The binder, an antibody Fv, covered a surface of the colicin transporter from Enterobacteriaceae made up of an exposed strand, the histidine-containing loops at either end of it, and the acidic face of a nearby helix. All structures described here were modeled, and every effect on binding is a prediction drawn from them, not a measurement.

Target sequence: MKLSPKAAIEVCEEATRRGIFISVIEAGYWHNPGFQTDMHHRWDSKTRLEREGNFKKNNELAIENIDEDTSEGYTAFIITIVNI

Starting binder: VH: QVQLVQSGAEVKKPGASVKVSCKASGYTFTSSAIHWVRQAPGQGLEWMGTIVPIFGFTNYAQKFQGRVSMTRDTSTSTVYMELSSLRYEDTAVYYCARTPIYLIGPDIFSQSNNLDYWGQGTLVTVSS VL: QSVLTQPASVSGSPGQSITISCTGTSSFNSKRLYASWYQQHPGKAPKLMIYEVSKRPSGVSSRFSGSKSGNTASLTISGLQAEDEADYYCFSLYRPGQRVFGGGTKLTVL

Folding the sequences together gives this model.
Amino acid sequence: MKLSPKAAIEVCEEATRRGIFISVIEAGYWHNPGFQTDMHHRWDSKTRLEREGNFKKNNELAIENIDEDTSEGYTAFIITIVNI
Amino acid sequence: QVQLVQSGAEVKKPGASVKVSCKASGYTFTSSAIHWVRQAPGQGLEWMGTIVPIFGFTNYAQKFQGRVSMTRDTSTSTVYMELSSLRYEDTAVYYCARTPIYLIGPDIFSQSNNLDYWGQGTLVTVSS
Amino acid sequence: QSVLTQPASVSGSPGQSITISCTGTSSFNSKRLYASWYQQHPGKAPKLMIYEVSKRPSGVSSRFSGSKSGNTASLTISGLQAEDEADYYCFSLYRPGQRVFGGGTKLTVL
């Protein structure tokens, strides 16, 4: 599921309300028909924060990542909620 | 063995267009992107753009936007780069180069920045 | 005036180590600096030496290594040999869908 920047932030906020960790965010942009990610624009949850149970701080960092990538021209995101 | 073979040298007049071909062999044509890179005499490498053959979409360097067109023919495993409105400063060797892509889902791919195989280069001379 | 700045030239003696830098300008996001490095001898196509900062393709001597610190990628050549005399370019993603080479560095082996 490819999410707009606004929708991606909303998913992170809902994950925090549910006490769930955001695990992976991949930034990309549309080529109709394809969606492209850049190999180096993957954000991963922080192992230390996972061990501490600190989903709130982890998901704040996820939102900061989405904002930074959006400001640089990425238009959509793929978010994974479960740890892989 | 991966091979990229380019069309031969061209001499063009200012205002003309040139179309350079790059025929790929030794790998699955749709598993990679093809970049075009040029080098004017005595100058450095200049990235011109990328075509992704599996989908046919392109990204062009802003400098060349409006003058460059990249296309592919999957039946012959060939990509083409066309540069229009040629100027004297477009005199250069033009290279094609390959980068692997990775399919990570339906309609989703990831592209790296390693130009692992290069064509032999095509000299384009713009002269009156 | 690339957004990736390399020194114009570097020199070293046989057996020494040298490092070539590739530094993003202030507007360059260091998160994107996963440089690849290319060696080019006169009259020949470039050859990939290092990719994804520090990875070496098969067939490239272990004398070549790559690293990154902040906004600077580095190519290090140890045990310098005469055949290492060439031009060297870094290459990176700059913006979504936009890539750029550094200006190039001429390595002279004295």

Numbering is sequential along each chain, not by an antibody scheme. Binder residues are marked VH or VL, and unmarked residues belong to the target. At the start, VH D107, F109 and Q111 in CDR-H3 paired with the target backbone at F35, T37 and M39. VL R99 formed a salt bridge with D38, and CDR-L1 lay against H40, H41 and the helix. Each design was compared with its parent sequence, the best one up to that point.

The first design, VH I108V + VL Y34F, was about neutral in the calculation. The shorter valine kept the isoleucine's packing against K2 and F35 but no longer reached I78, while phenylalanine rested on H40 as tyrosine had. Neither change was kept.

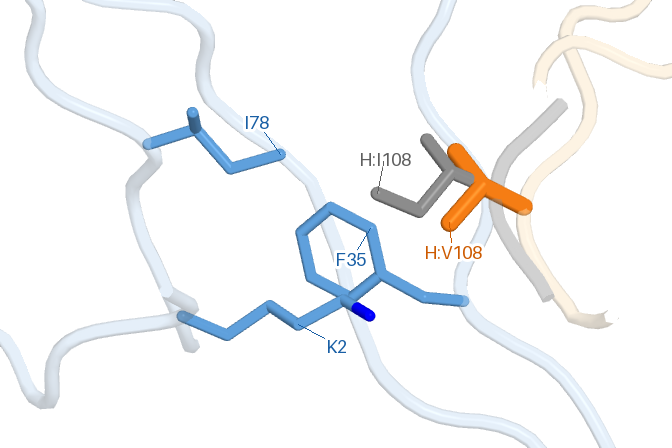
VH I108V is shown near K2, F35 and I78, with the old side chain in gray, the new one in orange and target residues in blue. Only one of the repeated predictions is pictured each time, with dashes for its possible hydrogen bonds; the text goes by what most predictions agree on, which may be fewer bonds.

VL Y34L + P96M also made little computed difference. Leucine preserved the contact with H40, suggesting that a ring was not essential there. Methionine gave up the proline's packing on Y29 and Y74, stayed against E72 and G73, and added a backbone hydrogen bond to E72. The starting binder remained the parent sequence.

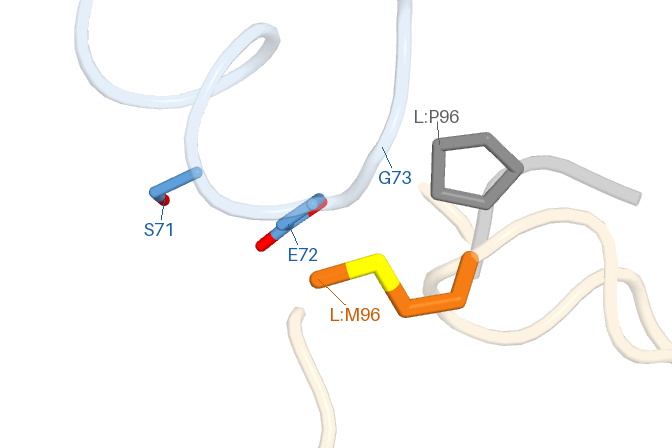
VL P96M is shown near S71, E72 and G73, with the old binder laid onto the new pose.

The calculation favored VH F57P + S110K. The serine had hydrogen-bonded to the M39 backbone, whereas lysine lay along T37 and M39 and formed a salt bridge with E26. Proline retained the phenylalanine's contact with H31, and VH F55 gained one with P33. The new charge pair was a plausible source of the gain, although neither change was tested alone. Both were carried forward.

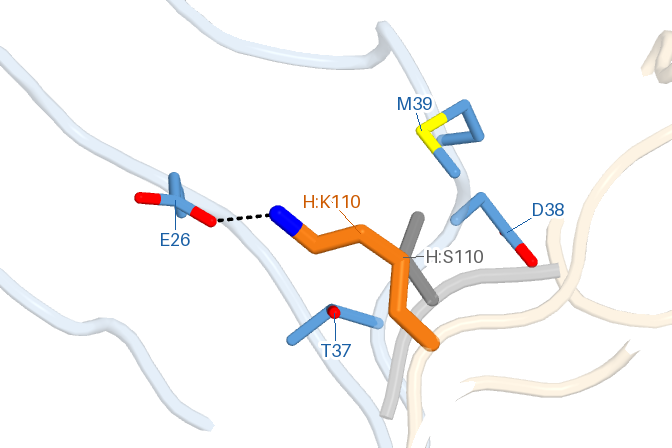
VH S110K is shown with E26, T37, D38 and M39.

VH Y102W + VL E52V + VL P96M was disfavored by the calculation. Tryptophan packed against M39 as tyrosine had, and methionine again made a backbone hydrogen bond to E72. Valine still touched H40 but could not reproduce the glutamate's hydrogen bond to it. That loss may have contributed, but the three effects could not be separated.

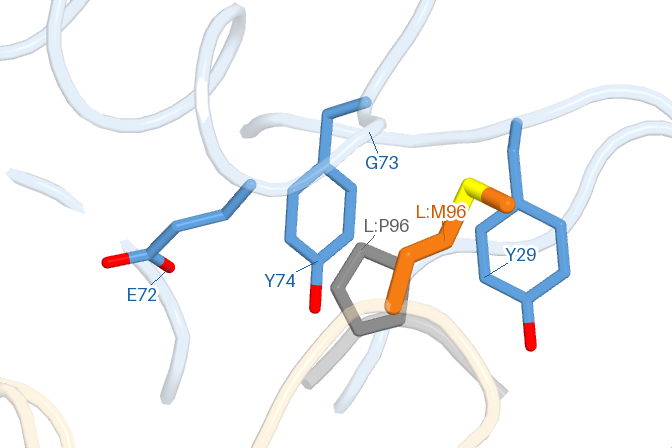
VL P96M is shown with Y29, E72, G73 and Y74.

The charge reversal VL R32D was favored by the calculation and entered the parent sequence. Arginine had packed against H41 and formed salt bridges with D69 and E72. Aspartate kept the H41 packing and added a hydrogen bond to it, but lost both bridges and brought a negative charge near E72. Elsewhere, VH Q111 regained a hydrogen bond to Q36 and VL R95 met E72, while VL K31 lost its bridge to E68. A short hydrogen-bonding partner may have suited H41, though the contacts did not fully explain the gain.

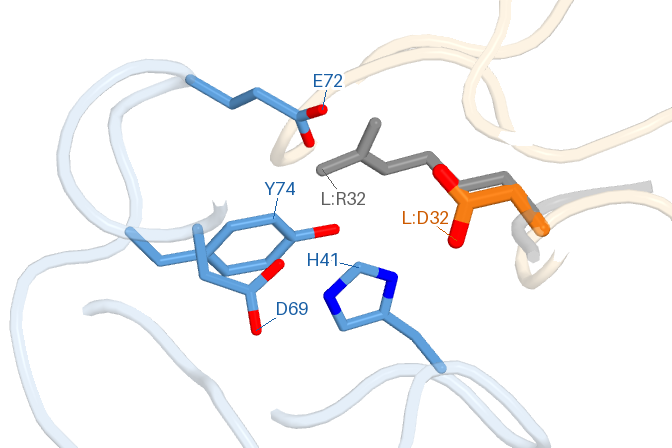
VL R32D is shown with H41, D69, E72 and Y74.

With VL L93Y, the design was strongly disfavored by the calculation. Leucine had fitted against D38 and H41, and tyrosine left both to lie on H40. The larger ring probably could not occupy the leucine's place beside D38.

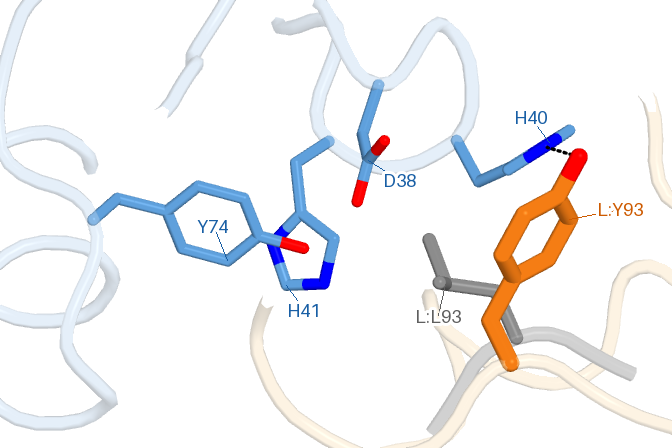
VL L93Y is shown with D38, H40, H41 and Y74.

VH P57H + VL Y34F + VL P96G was favored by the calculation. In CDR-H2, where proline had touched only H31, histidine also reached Y29 and Q36. VH V52 settled against Q36 and VH F55 against H31 and Q36, as VH F109 withdrew from those two residues. In the light chain, phenylalanine stayed on H40, and glycine exchanged the proline's packing for a backbone hydrogen bond to E72. The broader CDR-H2 contact may have helped, but the gain belonged to the combination, and all three changes were retained.

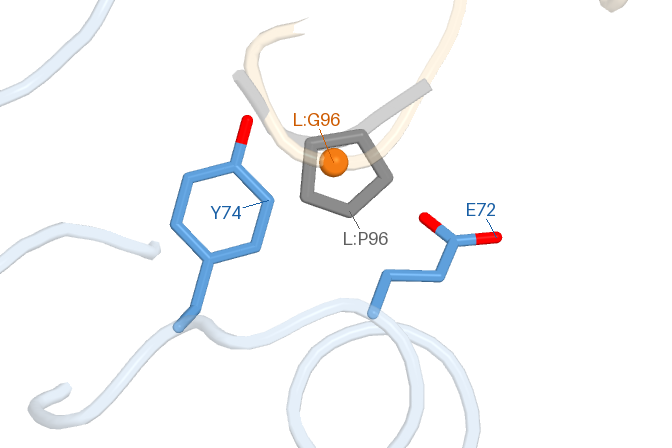
VL P96G is shown near E72 and Y74, with the old binder laid onto the new pose.

The calculation strongly disfavored VL R99Q. Arginine had supplied the salt bridge to D38, and with neutral glutamine the binder could not be placed reliably on the target. Because the change stood alone, it pointed to this charge pair as a likely anchor of the interface.

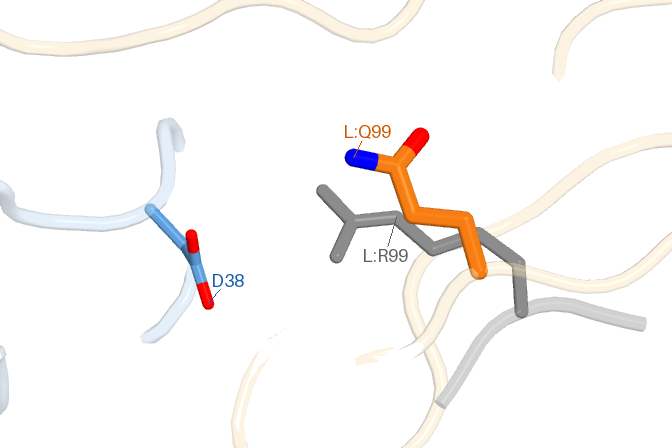
VL R99Q is shown with D38.

VH H57F + K110P was likewise strongly disfavored, and the model gave no dependable arrangement of the complex. The changes removed the histidine that had contacted Y29, H31 and Q36 and the lysine that had paired with E26. Proline may also have distorted the CDR-H3 backbone, since both its neighbors had been hydrogen-bonded to the target.

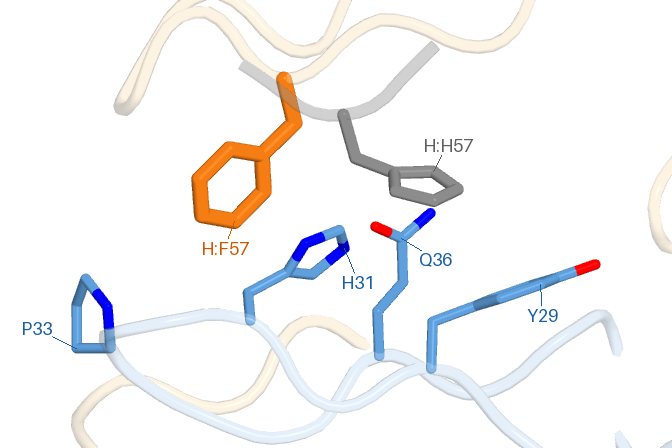
VH H57F is shown with Y29, H31, P33 and Q36.

For VH V52H + VH F55Y + VL G96Y, the calculation was strongly unfavorable. The new histidine only grazed Q36, where valine had packed, and VH Y55 lay on P33 instead of H31, G34 and Q36. VH H57 lost Y29 and Q36, and VH D107 lost a salt bridge to K2. VL Y96 added packing against E72, which apparently did not offset the loosening of CDR-H2.

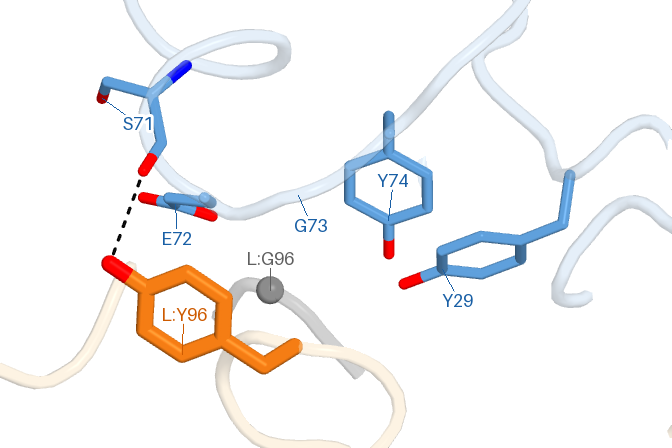
VL G96Y is shown with Y29, S71, E72, G73 and Y74.

VH F55V + VL R99Q was strongly disfavored by the calculation. It removed both the ring covering H31, G34 and Q36 and the charge facing D38, and its new contacts were too uncertain to interpret. VL R99Q alone had behaved similarly, so little could be inferred about the valine.

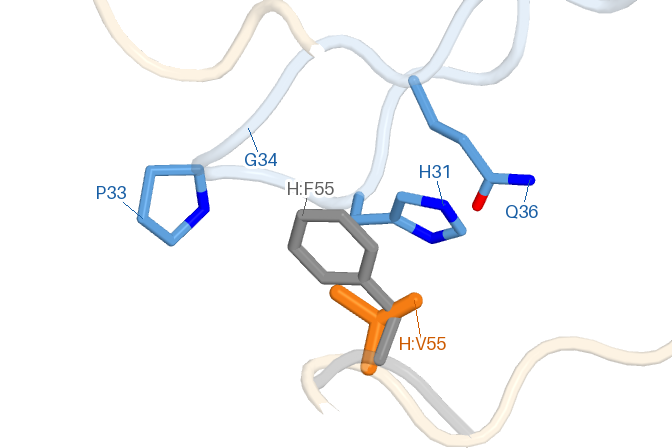
VH F55V is shown near H31, P33, G34 and Q36, with the variant laid onto the earlier design's pose.

The calculation also strongly disfavored VH Y102F, which removed only a hydroxyl from CDR-H3. Both rings packed against M39, but VH Q111 lost its hydrogen bond to D38. The hydroxyl may have helped hold the loop in shape, although the direct contacts did not account for so large an effect.

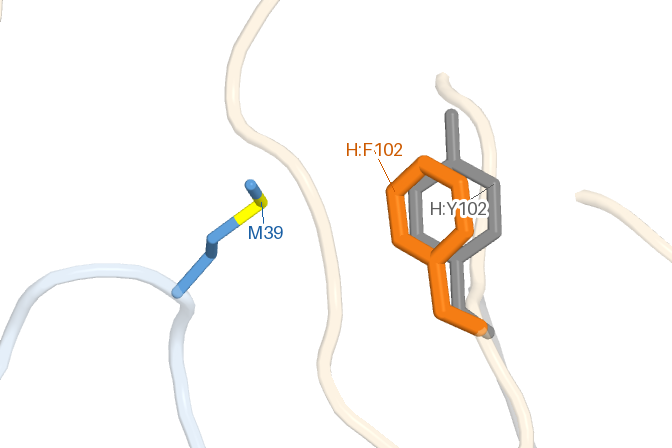
VH Y102F is shown with M39.

Made alone, VH H57F was strongly disfavored by the calculation. Phenylalanine, the starting residue, kept H31 but lost Y29 and Q36. VH V52 also left Q36 and VH F55 left H31 and G34, while CDR-H3 recovered contacts with F35 and Q36. The smaller, polar histidine ring seemed to let CDR-H2 sit against the target as a unit.

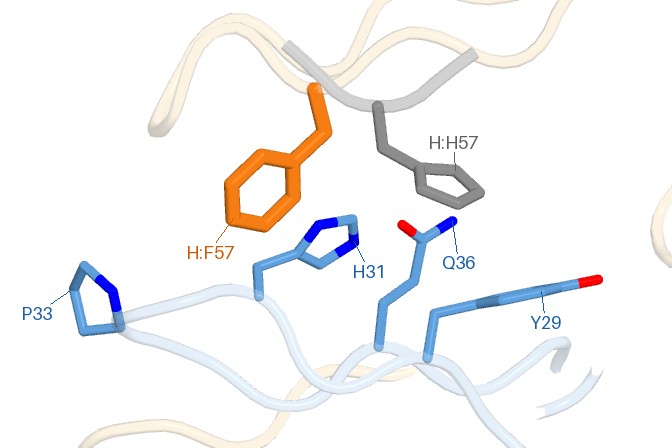
VH H57F is shown beside Y29, H31, P33 and Q36.

VH F55T was another change that the calculation strongly disfavored. Threonine merely brushed P33, in place of the phenylalanine's packing on H31, G34 and Q36. VH V52 and H57 both lost Q36, and the latter lost Y29 too. The small polar side chain probably could not replace the ring, and the CDR-H2 contacts again appeared to depend on one another.

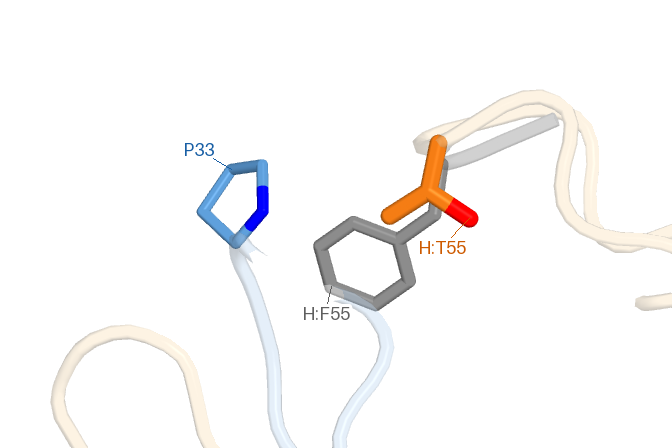
VH F55T is shown near P33, with the old binder laid onto the new pose.

VH F109H + VL G97D was strongly disfavored, and no reliable complex was predicted. Phenylalanine had rested on G34 while its backbone paired with F35 and T37, and the glycine backbone had bonded to Y74. A more polar ring on the strand or an added acid near the acidic helix could each have been responsible.

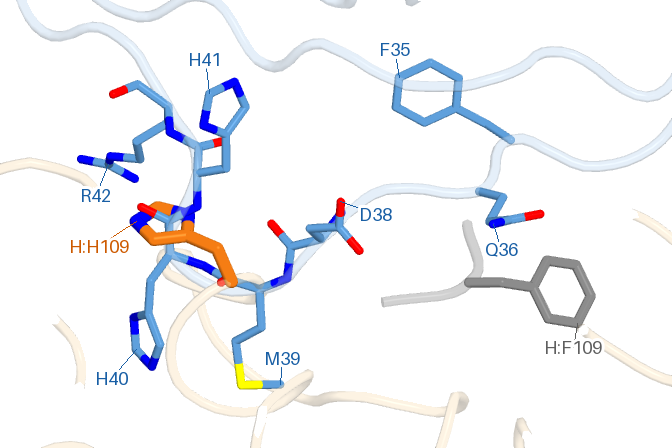
VH F109H is shown near F35, Q36 and D38 through R42, with the variant laid onto the earlier design's pose.

The calculation disfavored VH F109M, though less severely. Methionine preserved the backbone hydrogen bonds to F35 and T37 but lost the packing on G34. The flat ring therefore seemed to contribute something beyond the backbone pairing.

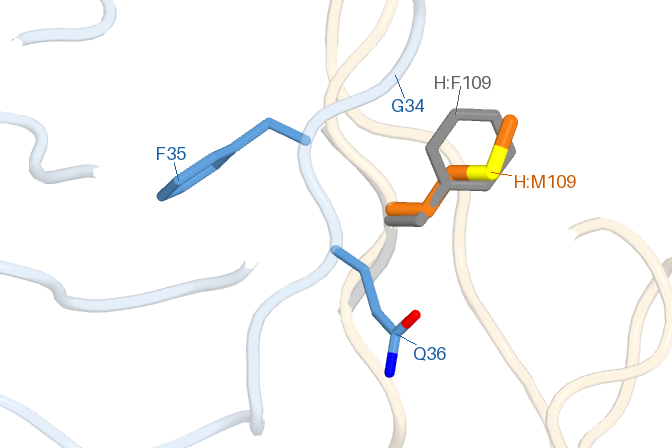
VH F109M is shown with G34, F35 and Q36.

VH S112I + VL L93D + VL G96Y was strongly disfavored by the calculation, which left the binder's position uncertain. In the parent sequence, the serine had scarcely reached M39, the leucine had packed against D38 and H41, and the glycine had bonded to E72. Repulsion between the new aspartate and D38 was a reasonable explanation, but added bulk at the other two positions could not be excluded.

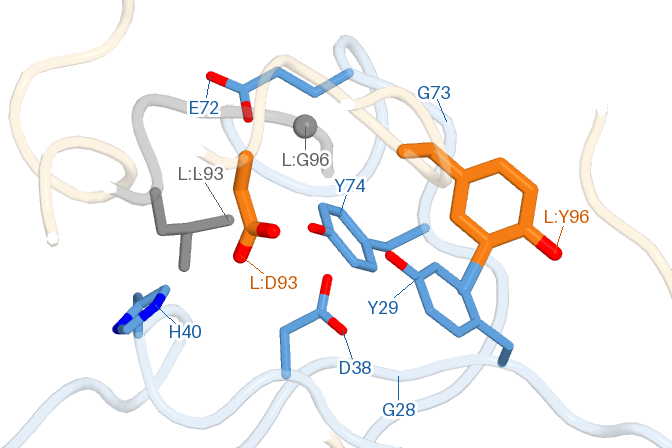
VL L93D + G96Y is shown with Y29, D38, H40, E72 and Y74 among the target residues.

The calculation strongly disfavored VH H57F + VH F109Y + VL F34Y. VH F57 kept Y29 and H31 but lost Q36. VH Y109 preserved the backbone pairing and G34 contact and added Q36, and VL Y34 stayed on H40. The salt bridge from VH D107 to K2 and the hydrogen bond from VH Q111 to D38 both disappeared. VH H57F had been strongly disfavored alone, so neither tyrosine could be judged separately.

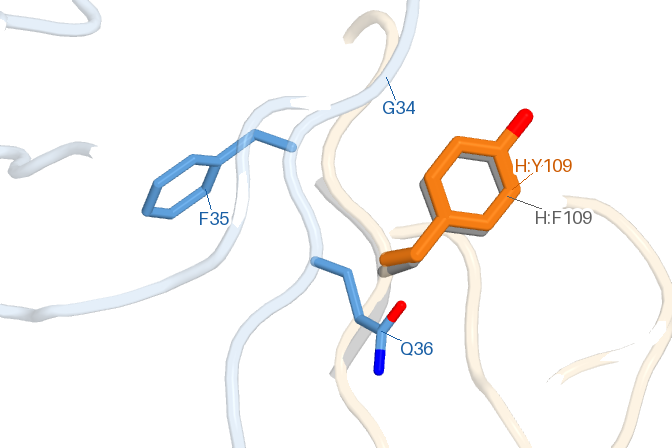
VH F109Y is shown with G34, F35 and Q36.

The best design overall was the seventh, which differed from the start by VH F57H + S110K and VL R32D + Y34F + P96G. The calculation strongly favored it over the starting binder, and its interface was predicted with confidence.

Final binder: VH: QVQLVQSGAEVKKPGASVKVSCKASGYTFTSSAIHWVRQAPGQGLEWMGTIVPIFGHTNYAQKFQGRVSMTRDTSTSTVYMELSSLRYEDTAVYYCARTPIYLIGPDIFKQSNNLDYWGQGTLVTVSS VL: QSVLTQPASVSGSPGQSITISCTGTSSFNSKDLFASWYQQHPGKAPKLMIYEVSKRPSGVSSRFSGSKSGNTASLTISGLQAEDEADYYCFSLYRGGQRVFGGGTKLTVL

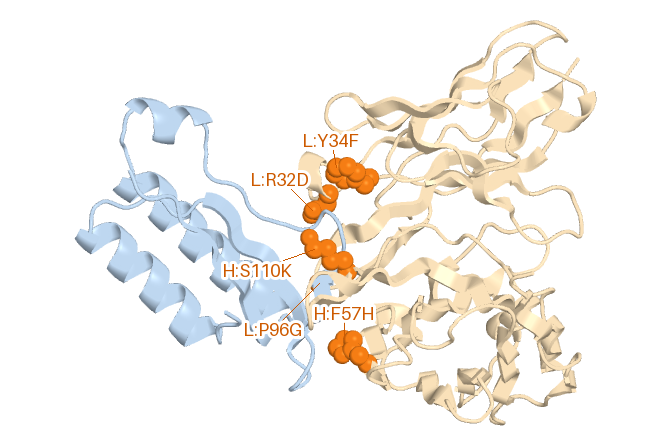
The whole final complex is shown with the target in pale blue, the binder in pale orange and the side chains that differ from the start as orange spheres.

Taken together, the predictions favored a binder whose CDR-H3 backbone paired with F35, T37 and M39, with phenylalanine at VH 109 over G34, tyrosine at VH 102 against M39 and, on the evidence of combined changes, lysine at VH 110 reaching E26. Around D38, they favored arginine at VL 99 for the salt bridge and a moderately sized hydrophobic side chain, leucine, at VL 93. The patch formed by Y29, H31, G34 and Q36 was best covered by phenylalanine at VH 55 and histidine at VH 57, with VH V52 alongside. Beside H41, aspartate was preferred to arginine at VL 32, whereas VL 34 and VH 108 appeared more tolerant.

The predictions argued against removing the charge facing D38, enlarging VL 93 to tyrosine, replacing the rings at VH 55 or VH 109 with nonaromatic side chains, and putting phenylalanine in place of the polar rings at VH 57 or VH 102. Proline within the paired stretch of CDR-H3 and acids at VL 93 or VL 97 were also suspect, although they were tested only alongside other changes.